Side-chain replacements in a nanobody against a Streptomyces carrier domain-containing protein

Target sequence: MNEINSVEDLCALIQSRITWARGEEPQTLAPDTPLLESGLLDSLAIMEIVAALDKQAGVELPETEIVAANFRTPLALWAVVQAAPRGAQA

Starting nanobody, numbered sequentially rather than by an antibody scheme: QVQLVESGGGLVQAGGSLRLSCAASGFIFSINAMAWFRRAPGKEREFVAAINWSGGRTYYADSVKGRFTISRDHAKNTVSLQMNSLRPEDTAVYYCAALRLLVSSSSPPEISLYWGQGTRVTVSA

Here is the predicted structure of the unmutated complex.
Amino acid sequence: MNEINSVEDLCALIQSRITWARGEEPQTLAPDTPLLESGLLDSLAIMEIVAALDKQAGVELPETEIVAANFRTPLALWAVVQAAPRGAQA
Amino acid sequence: QVQLVESGGGLVQAGGSLRLSCAASGFIFSINAMAWFRRAPGKEREFVAAINWSGGRTYYADSVKGRFTISRDHAKNTVSLQMNSLRPEDTAVYYCAALRLLVSSSSPPEISLYWGQGTRVTVSA
Repeated sequence: MNEINSVEDLCALIQSRITWARGEEPQTLAPDTPLLESGLLDSLAIMEIVAALDKQAGVELPETEIVAANFRTPLALWAVVQAAPRGAQA
Repeated sequence: QVQLVESGGGLVQAGGSLRLSCAASGFIFSINAMAWFRRAPGKEREFVAAINWSGGRTYYADSVKGRFTISRDHAKNTVSLQMNSLRPEDTAVYYCAALRLLVSSSSPPEISLYWGQGTRVTVSA
């Protein structure tokens, strides 16, 4: 995935970084899917998502935005992604 | 509450090796993962590697896979980055980061991200 142009693109990115339990099929995430309280994201997955935003979307989240409120759902993260300046243009 | 101190940076020739260390102190019980990021002068932040605190799960940027190894020393509360086959494009200030994730049924989730001061690595041609 080379660009993030929609909340659905972000859902797919997040899904790809979740470690799915033993034989569990990856579920399609909705914009309102709980990510933290559900246990879907662990600390390493959060780091992987930050890395993917840096590289794939060219979006460097400010350190102050790497907080629970912004990772609770794909929609919450999407709002921050949309507000972030695009730094690395191809 | 958490302090991270990087060490081991310096000047090295291309093809050489360097080992970075990051010492964590303070309220470290809450740390779940540690990572290295880097920033070259005038460039954006770049993820390098991450490791979870309790296990051996690691994640590497494609640009460093096979050359860099992240590891933990639980006894010293340190994370190291072994950098081999260094290239001029690896020149950057390297930052250690620590992430706390708290999830419970009785309180809202918390994420905290802590950064060290950075250690400079210069790779000469």

All structures and binding outcomes here are predicted from models of the complex, not measured.

1. The first design makes the replacement Y59F in CDR2, where the binder's Tyr59 hydrogen-bonds to target Arg17 and rests against Glu48. It ranks about level with the starting nanobody, which remains the incumbent, meaning the best design so far. Phe59 keeps the Glu48 contact but has no hydroxyl to offer Arg17, and binder Glu44 loses touch with target Gly87. The hydrogen bond apparently contributes little.

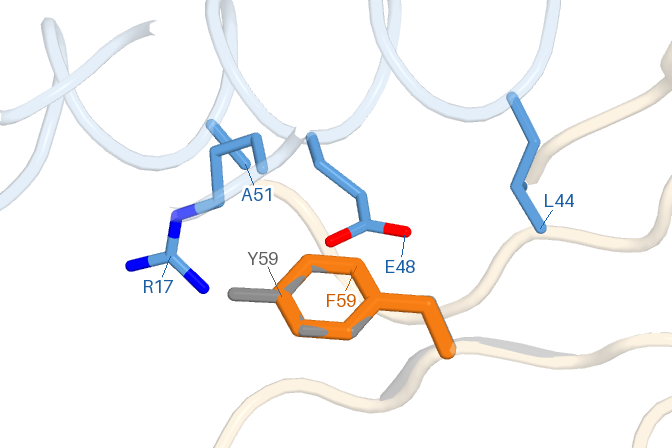
Y59F, with the old side chain in gray, the new one in orange, and target Arg17, Leu44, Glu48 and Ala51 in blue. Throughout, dashed lines are the polar contacts of just the one model drawn; the text follows the consensus of the predictions, so the two can differ.

2. R57I and E110I come together. The binder's Arg57, in CDR2, hydrogen-bonds to target Thr19, forms a salt bridge with Asp42 and leans on Leu44, while its Glu110, in CDR3, only grazes target Ala68. Predicted affinity is essentially unchanged, and neither replacement is kept. Ile57 retains just the Leu44 contact, and Ile110 stays marginal. Elsewhere, binder Leu113 reaches target Met47 and binder Glu44 leaves target Gly87. The arginine's polar bonds look dispensable, although the two replacements could be offsetting each other.

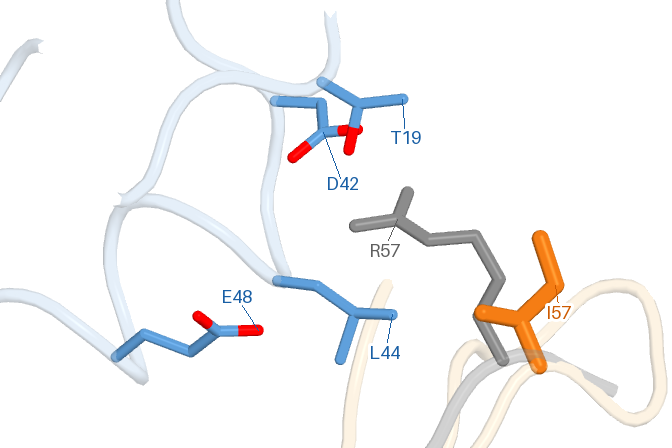
R57I beside target Thr19, Asp42, Leu44 and Glu48.

3. L113V shortens a CDR3 side chain that lies against target Ile66. This design ranks better and becomes the incumbent. Val113 touches target Glu63 as well as Ile66, and binder Arg57 adds packing against target Thr19. A beta-branched residue may seat this stretch of the loop differently, but the contacts give no clear explanation.

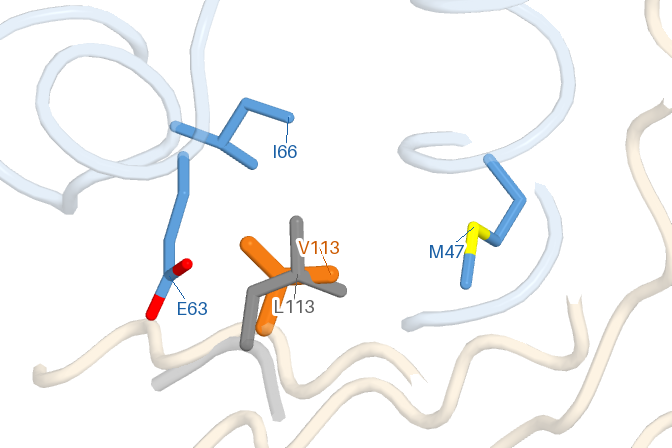
L113V near target Met47, Glu63 and Ile66.

4. A33T changes a CDR1 alanine whose one partner is target Ser43. Predicted affinity rises, and the replacement is carried forward. Thr33 hydrogen-bonds to Ser43 and to the backbone of target Leu44, and it packs against both residues and Met47. Binder Phe37 also picks up contact with Met47, while binder Asn32 gives up its backbone hydrogen bond to Ser43. Threonine probably suits this spot because one compact side chain offers the target helix both a hydroxyl for bonding and a methyl for packing.

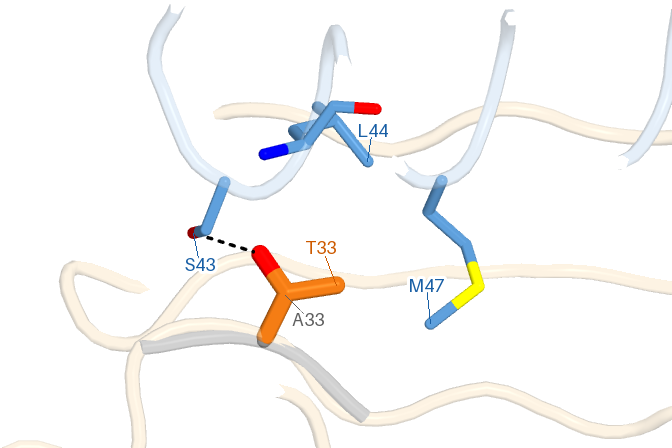
A33T with target Ser43, Leu44 and Met47.

5. This design pairs A50W with I111D. The binder's Ala50, in CDR2, just brushes target Leu44 and Met47, whereas its Ile111, in CDR3, nestles among target Leu36, Ile46, Ile66, Val67, Ala68 and Phe71. The pair is strongly disfavored by the calculation and is dropped. No reliable binding geometry emerges, so there are no new contacts to read. Burying a carboxylate in that hydrophobic pocket should be costly, and tryptophan may not fit at position 50, but the two effects cannot be separated.

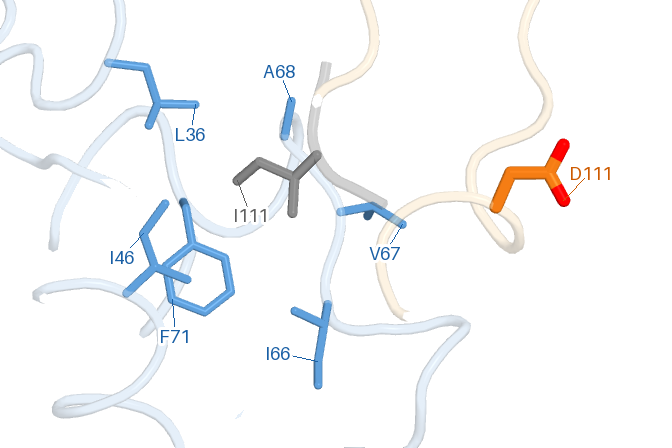
I111D laid onto the earlier design's pose, among target Leu36, Ile46, Ile66, Val67, Ala68 and Phe71.

6. V103I and V113F enlarge two CDR3 residues. In the incumbent, Val103 skims target Leu36 and Glu37, and Val113 now packs only against target Ile66. The combination is computed to be favorable and becomes the new incumbent. Ile103 settles against Leu36 and Phe113 spans target Met47, Glu63 and Ile66, though binder Leu99 loses its Met47 contact. Fuller coverage of nonpolar surface is the likely reason, and either replacement or both could be responsible.

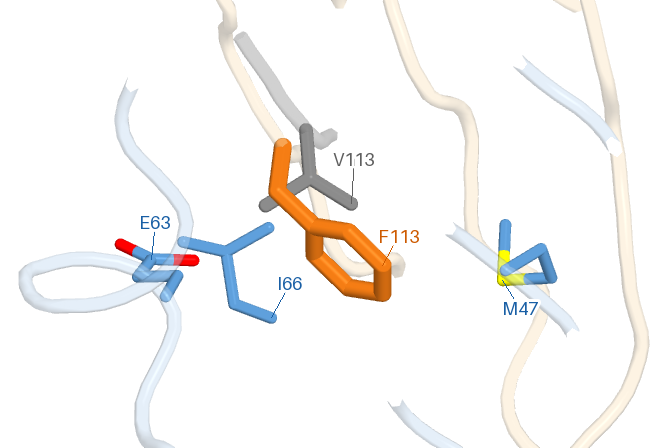
V113F alongside target Met47, Glu63 and Ile66.

7. S112D puts a negative charge on a CDR3 position that has only glancing contact with target Ile66. The ranking hardly moves, so the incumbent stays. Asp112 makes no consistent contact with the target. It probably faces solvent, where a carboxylate can stay hydrated even though both neighboring binder residues pack into the interface.

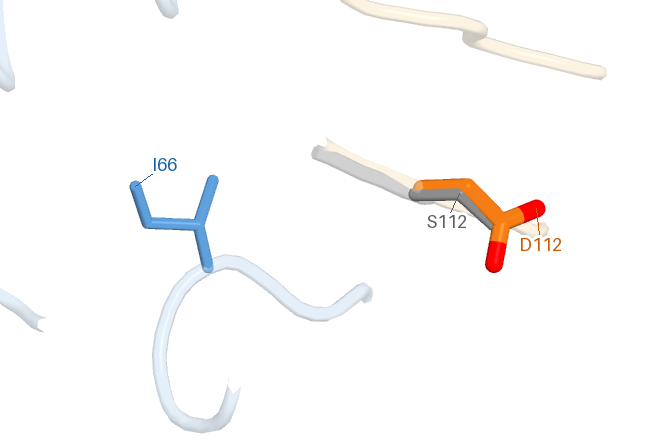
S112D next to target Ile66.

8. T33L replaces the CDR1 threonine that hydrogen-bonds to target Ser43 and the Leu44 backbone and also touches Met47. Predicted affinity falls sharply, and Thr33 is retained. Leu33 contacts the same three residues but makes neither hydrogen bond. The rest of the interface shifts too: binder Asn32 leaves Ser43, and framework Arg45 loses its hydrogen bonds to target Glu60 and Leu61. New contacts from binder Phe37, Tyr59 and Trp115, to target Ala51, Leu44 and Glu63 respectively, do not compensate. With threonine ahead of both alanine and leucine, the hydroxyl seems valuable, and leucine's bulk may also push the binder out of position.

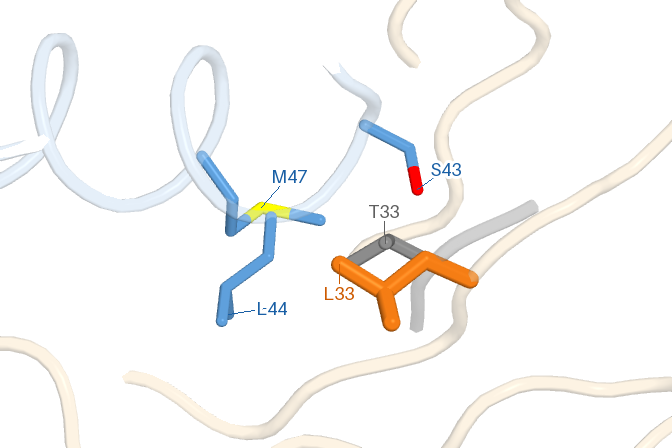
T33L facing target Ser43, Leu44 and Met47.

9. L99H and P109A both alter CDR3, where Leu99 sits against target Ser43 and Ile46, and Pro109 against target Leu36 and Glu37. The design ranks far worse than the incumbent and is set aside. Its placement on the target is too uncertain to assign contacts. Histidine may be too polar beside Ile46, and losing proline may loosen the loop as well as remove packing, but neither replacement is tested alone.

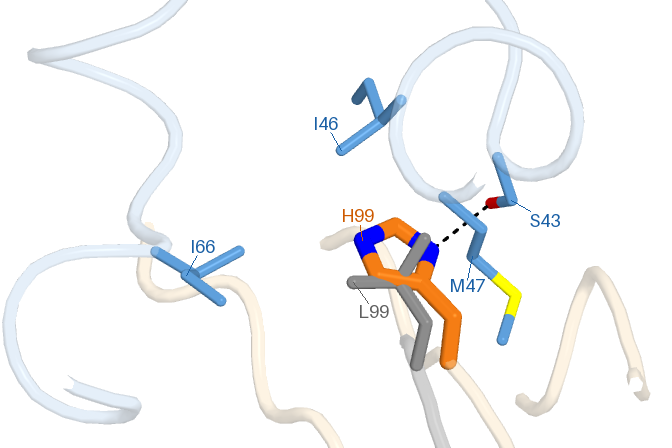
L99H with target Ser43, Ile46, Met47 and Ile66.

10. I111Y changes only the CDR3 isoleucine surrounded by target Leu36, Ile46, Ile66, Val67, Ala68 and Phe71. It is computed to be highly unfavorable, and Ile111 stays. The model finds no convincing arrangement of the complex. Presumably the pocket has no room for a long, rigid ring or no partner for its hydroxyl. The position is therefore sensitive on its own, which is consistent with the design containing I111D.

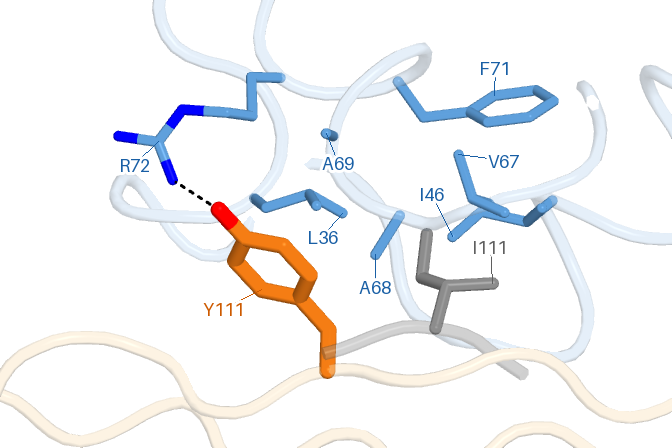
I111Y amid target Leu36, Ile46, Val67, Ala68, Ala69, Phe71 and Arg72.

11. F113W enlarges the CDR3 ring that covers target Met47, Glu63 and Ile66. Predicted affinity falls, so the incumbent keeps phenylalanine. Trp113 holds all three contacts and adds target Val50, so lost contacts cannot explain the result. The indole may fit only with some strain. Since valine also outranks leucine here, shape seems to matter more than size alone.

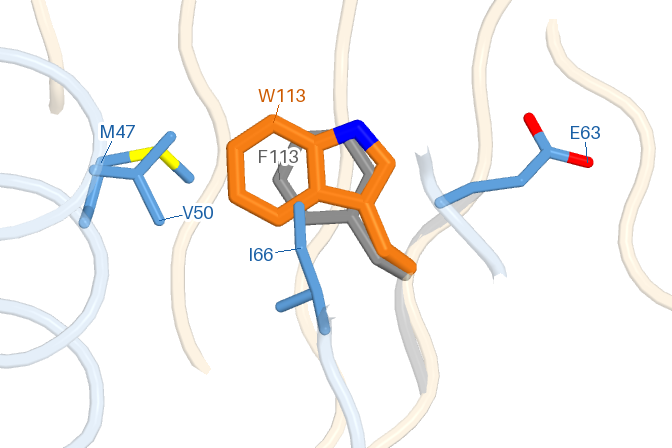
F113W beside target Met47, Val50, Glu63 and Ile66.

12. R57I now appears alone, removing the CDR2 arginine that bonds to target Thr19 and Asp42 and lies against Leu44. The calculation has no real preference, and the incumbent stands. Ile57 again keeps only the Leu44 contact. A plausible reading is that the arginine's polar bonds return about as much as it costs to strip water from the groups involved.

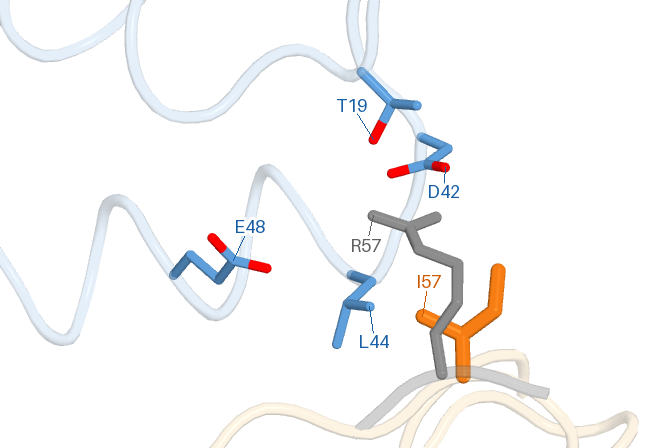
R57I near target Thr19, Asp42, Leu44 and Glu48.

13. E110M swaps a charged CDR3 residue, in faint contact with target Ala68, for a flexible nonpolar one. Predicted affinity holds steady, and the replacement is not adopted. Met110 engages Ala68 no more than glutamate does. Extra hydrophobicity probably earns nothing where there is so little target surface to cover.

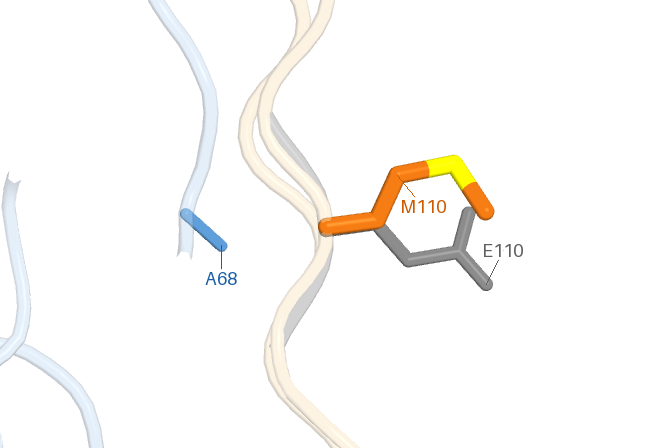
E110M with target Ala68.

14. R57M puts an uncharged, unbranched chain in place of the binder arginine that engages target Thr19, Asp42 and Leu44. The design ranks about even with the incumbent, which is retained. Met57 loses both polar bonds and only brushes Thr19 and Leu44. Even firm packing against Leu44 thus appears optional at this position.

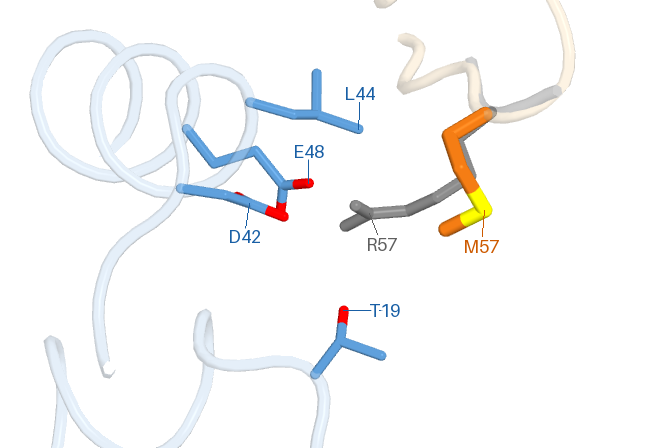
R57M alongside target Thr19, Asp42, Leu44 and Glu48.

15. Y114L removes an aromatic ring at the end of CDR3 that scarcely reaches target Glu63. The change is computed to be neutral and is not carried forward. Leu114 is just as peripheral, while binder Leu99 regains contact with target Met47. The tyrosine ring seems to do little for this interface.

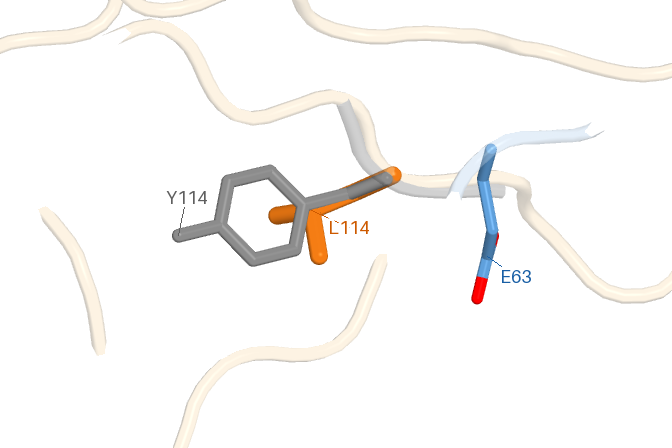
Y114L next to target Glu63.

16. Y59F returns on the current incumbent, whose Tyr59 still hydrogen-bonds to target Arg17 and rests on Glu48. Predicted affinity stays about the same, and tyrosine remains. Phe59 preserves the packing and loses the hydrogen bond. The same result in two backgrounds suggests that water can readily stand in for this hydroxyl.

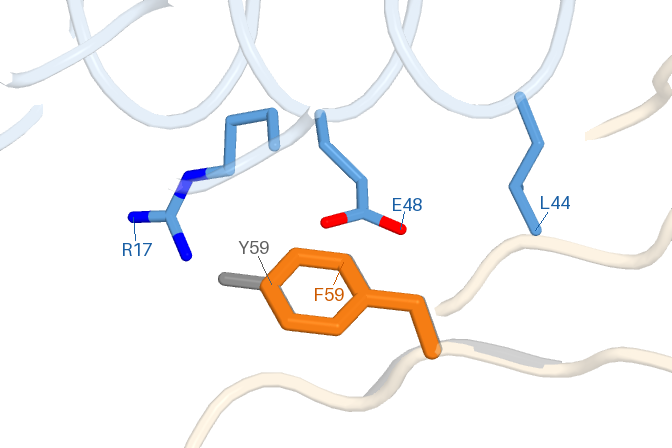
Y59F with target Arg17, Leu44 and Glu48.

17. R57K and L99I are both conservative replacements. Binder Arg57 contacts target Thr19, Asp42 and Leu44, and binder Leu99 contacts target Ser43 and Ile46. The pair ranks alongside the incumbent without displacing it. Lys57 keeps the Thr19 hydrogen bond and Leu44 packing but not the salt bridge, while Ile99 keeps leucine's partners and adds target Met47. Unless the two effects cancel, position 99 appears to accept either branched aliphatic residue.

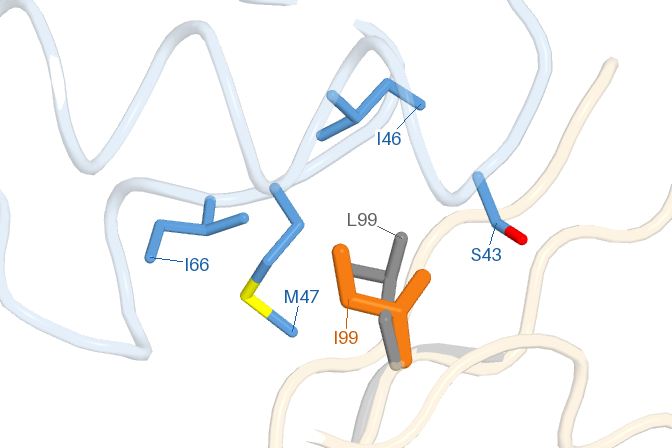
L99I among target Ser43, Ile46, Met47 and Ile66.

The best design overall is design 6, which differs from the start by A33T, V103I and L113F. It ranks far better than the starting nanobody, and its interface is predicted with confidence.

Its sequence: QVQLVESGGGLVQAGGSLRLSCAASGFIFSINTMAWFRRAPGKEREFVAAINWSGGRTYYADSVKGRFTISRDHAKNTVSLQMNSLRPEDTAVYYCAALRLLISSSSPPEISFYWGQGTRVTVSA

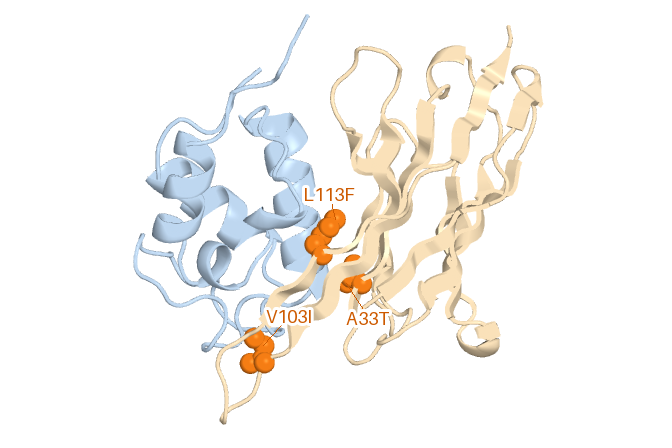
The whole final complex, with the target in pale blue, the binder in pale orange, and the side chains that differ from the start as orange spheres.

Against this target, the predictions favor a binder whose CDR3 fits closely over the nonpolar surface around target Leu36, Ile46, Met47 and Ile66. That means isoleucine at binder position 111, leucine or isoleucine at 99, and Phe113 together with Ile103. Pro109 is best left in place, though its individual contribution is unknown. In CDR1, they favor threonine at 33, a small side chain that can hydrogen-bond to target Ser43 and the Leu44 backbone. Framework Arg39 and Arg45 form modeled salt bridges with target Glu60 and Asp54 respectively, but no design tests them.

Binder positions 57, 59, 110, 112 and 114 tolerate the replacements tried, even where a hydrogen bond or salt bridge disappears. The predictions argue against oversized residues at the close-fitting positions: leucine at 33, tyrosine at 111 and, less severely, tryptophan at 113. They also suggest keeping charged or polar side chains away from 111 and 99 and a bulky ring away from 50, although that evidence comes mainly from paired replacements.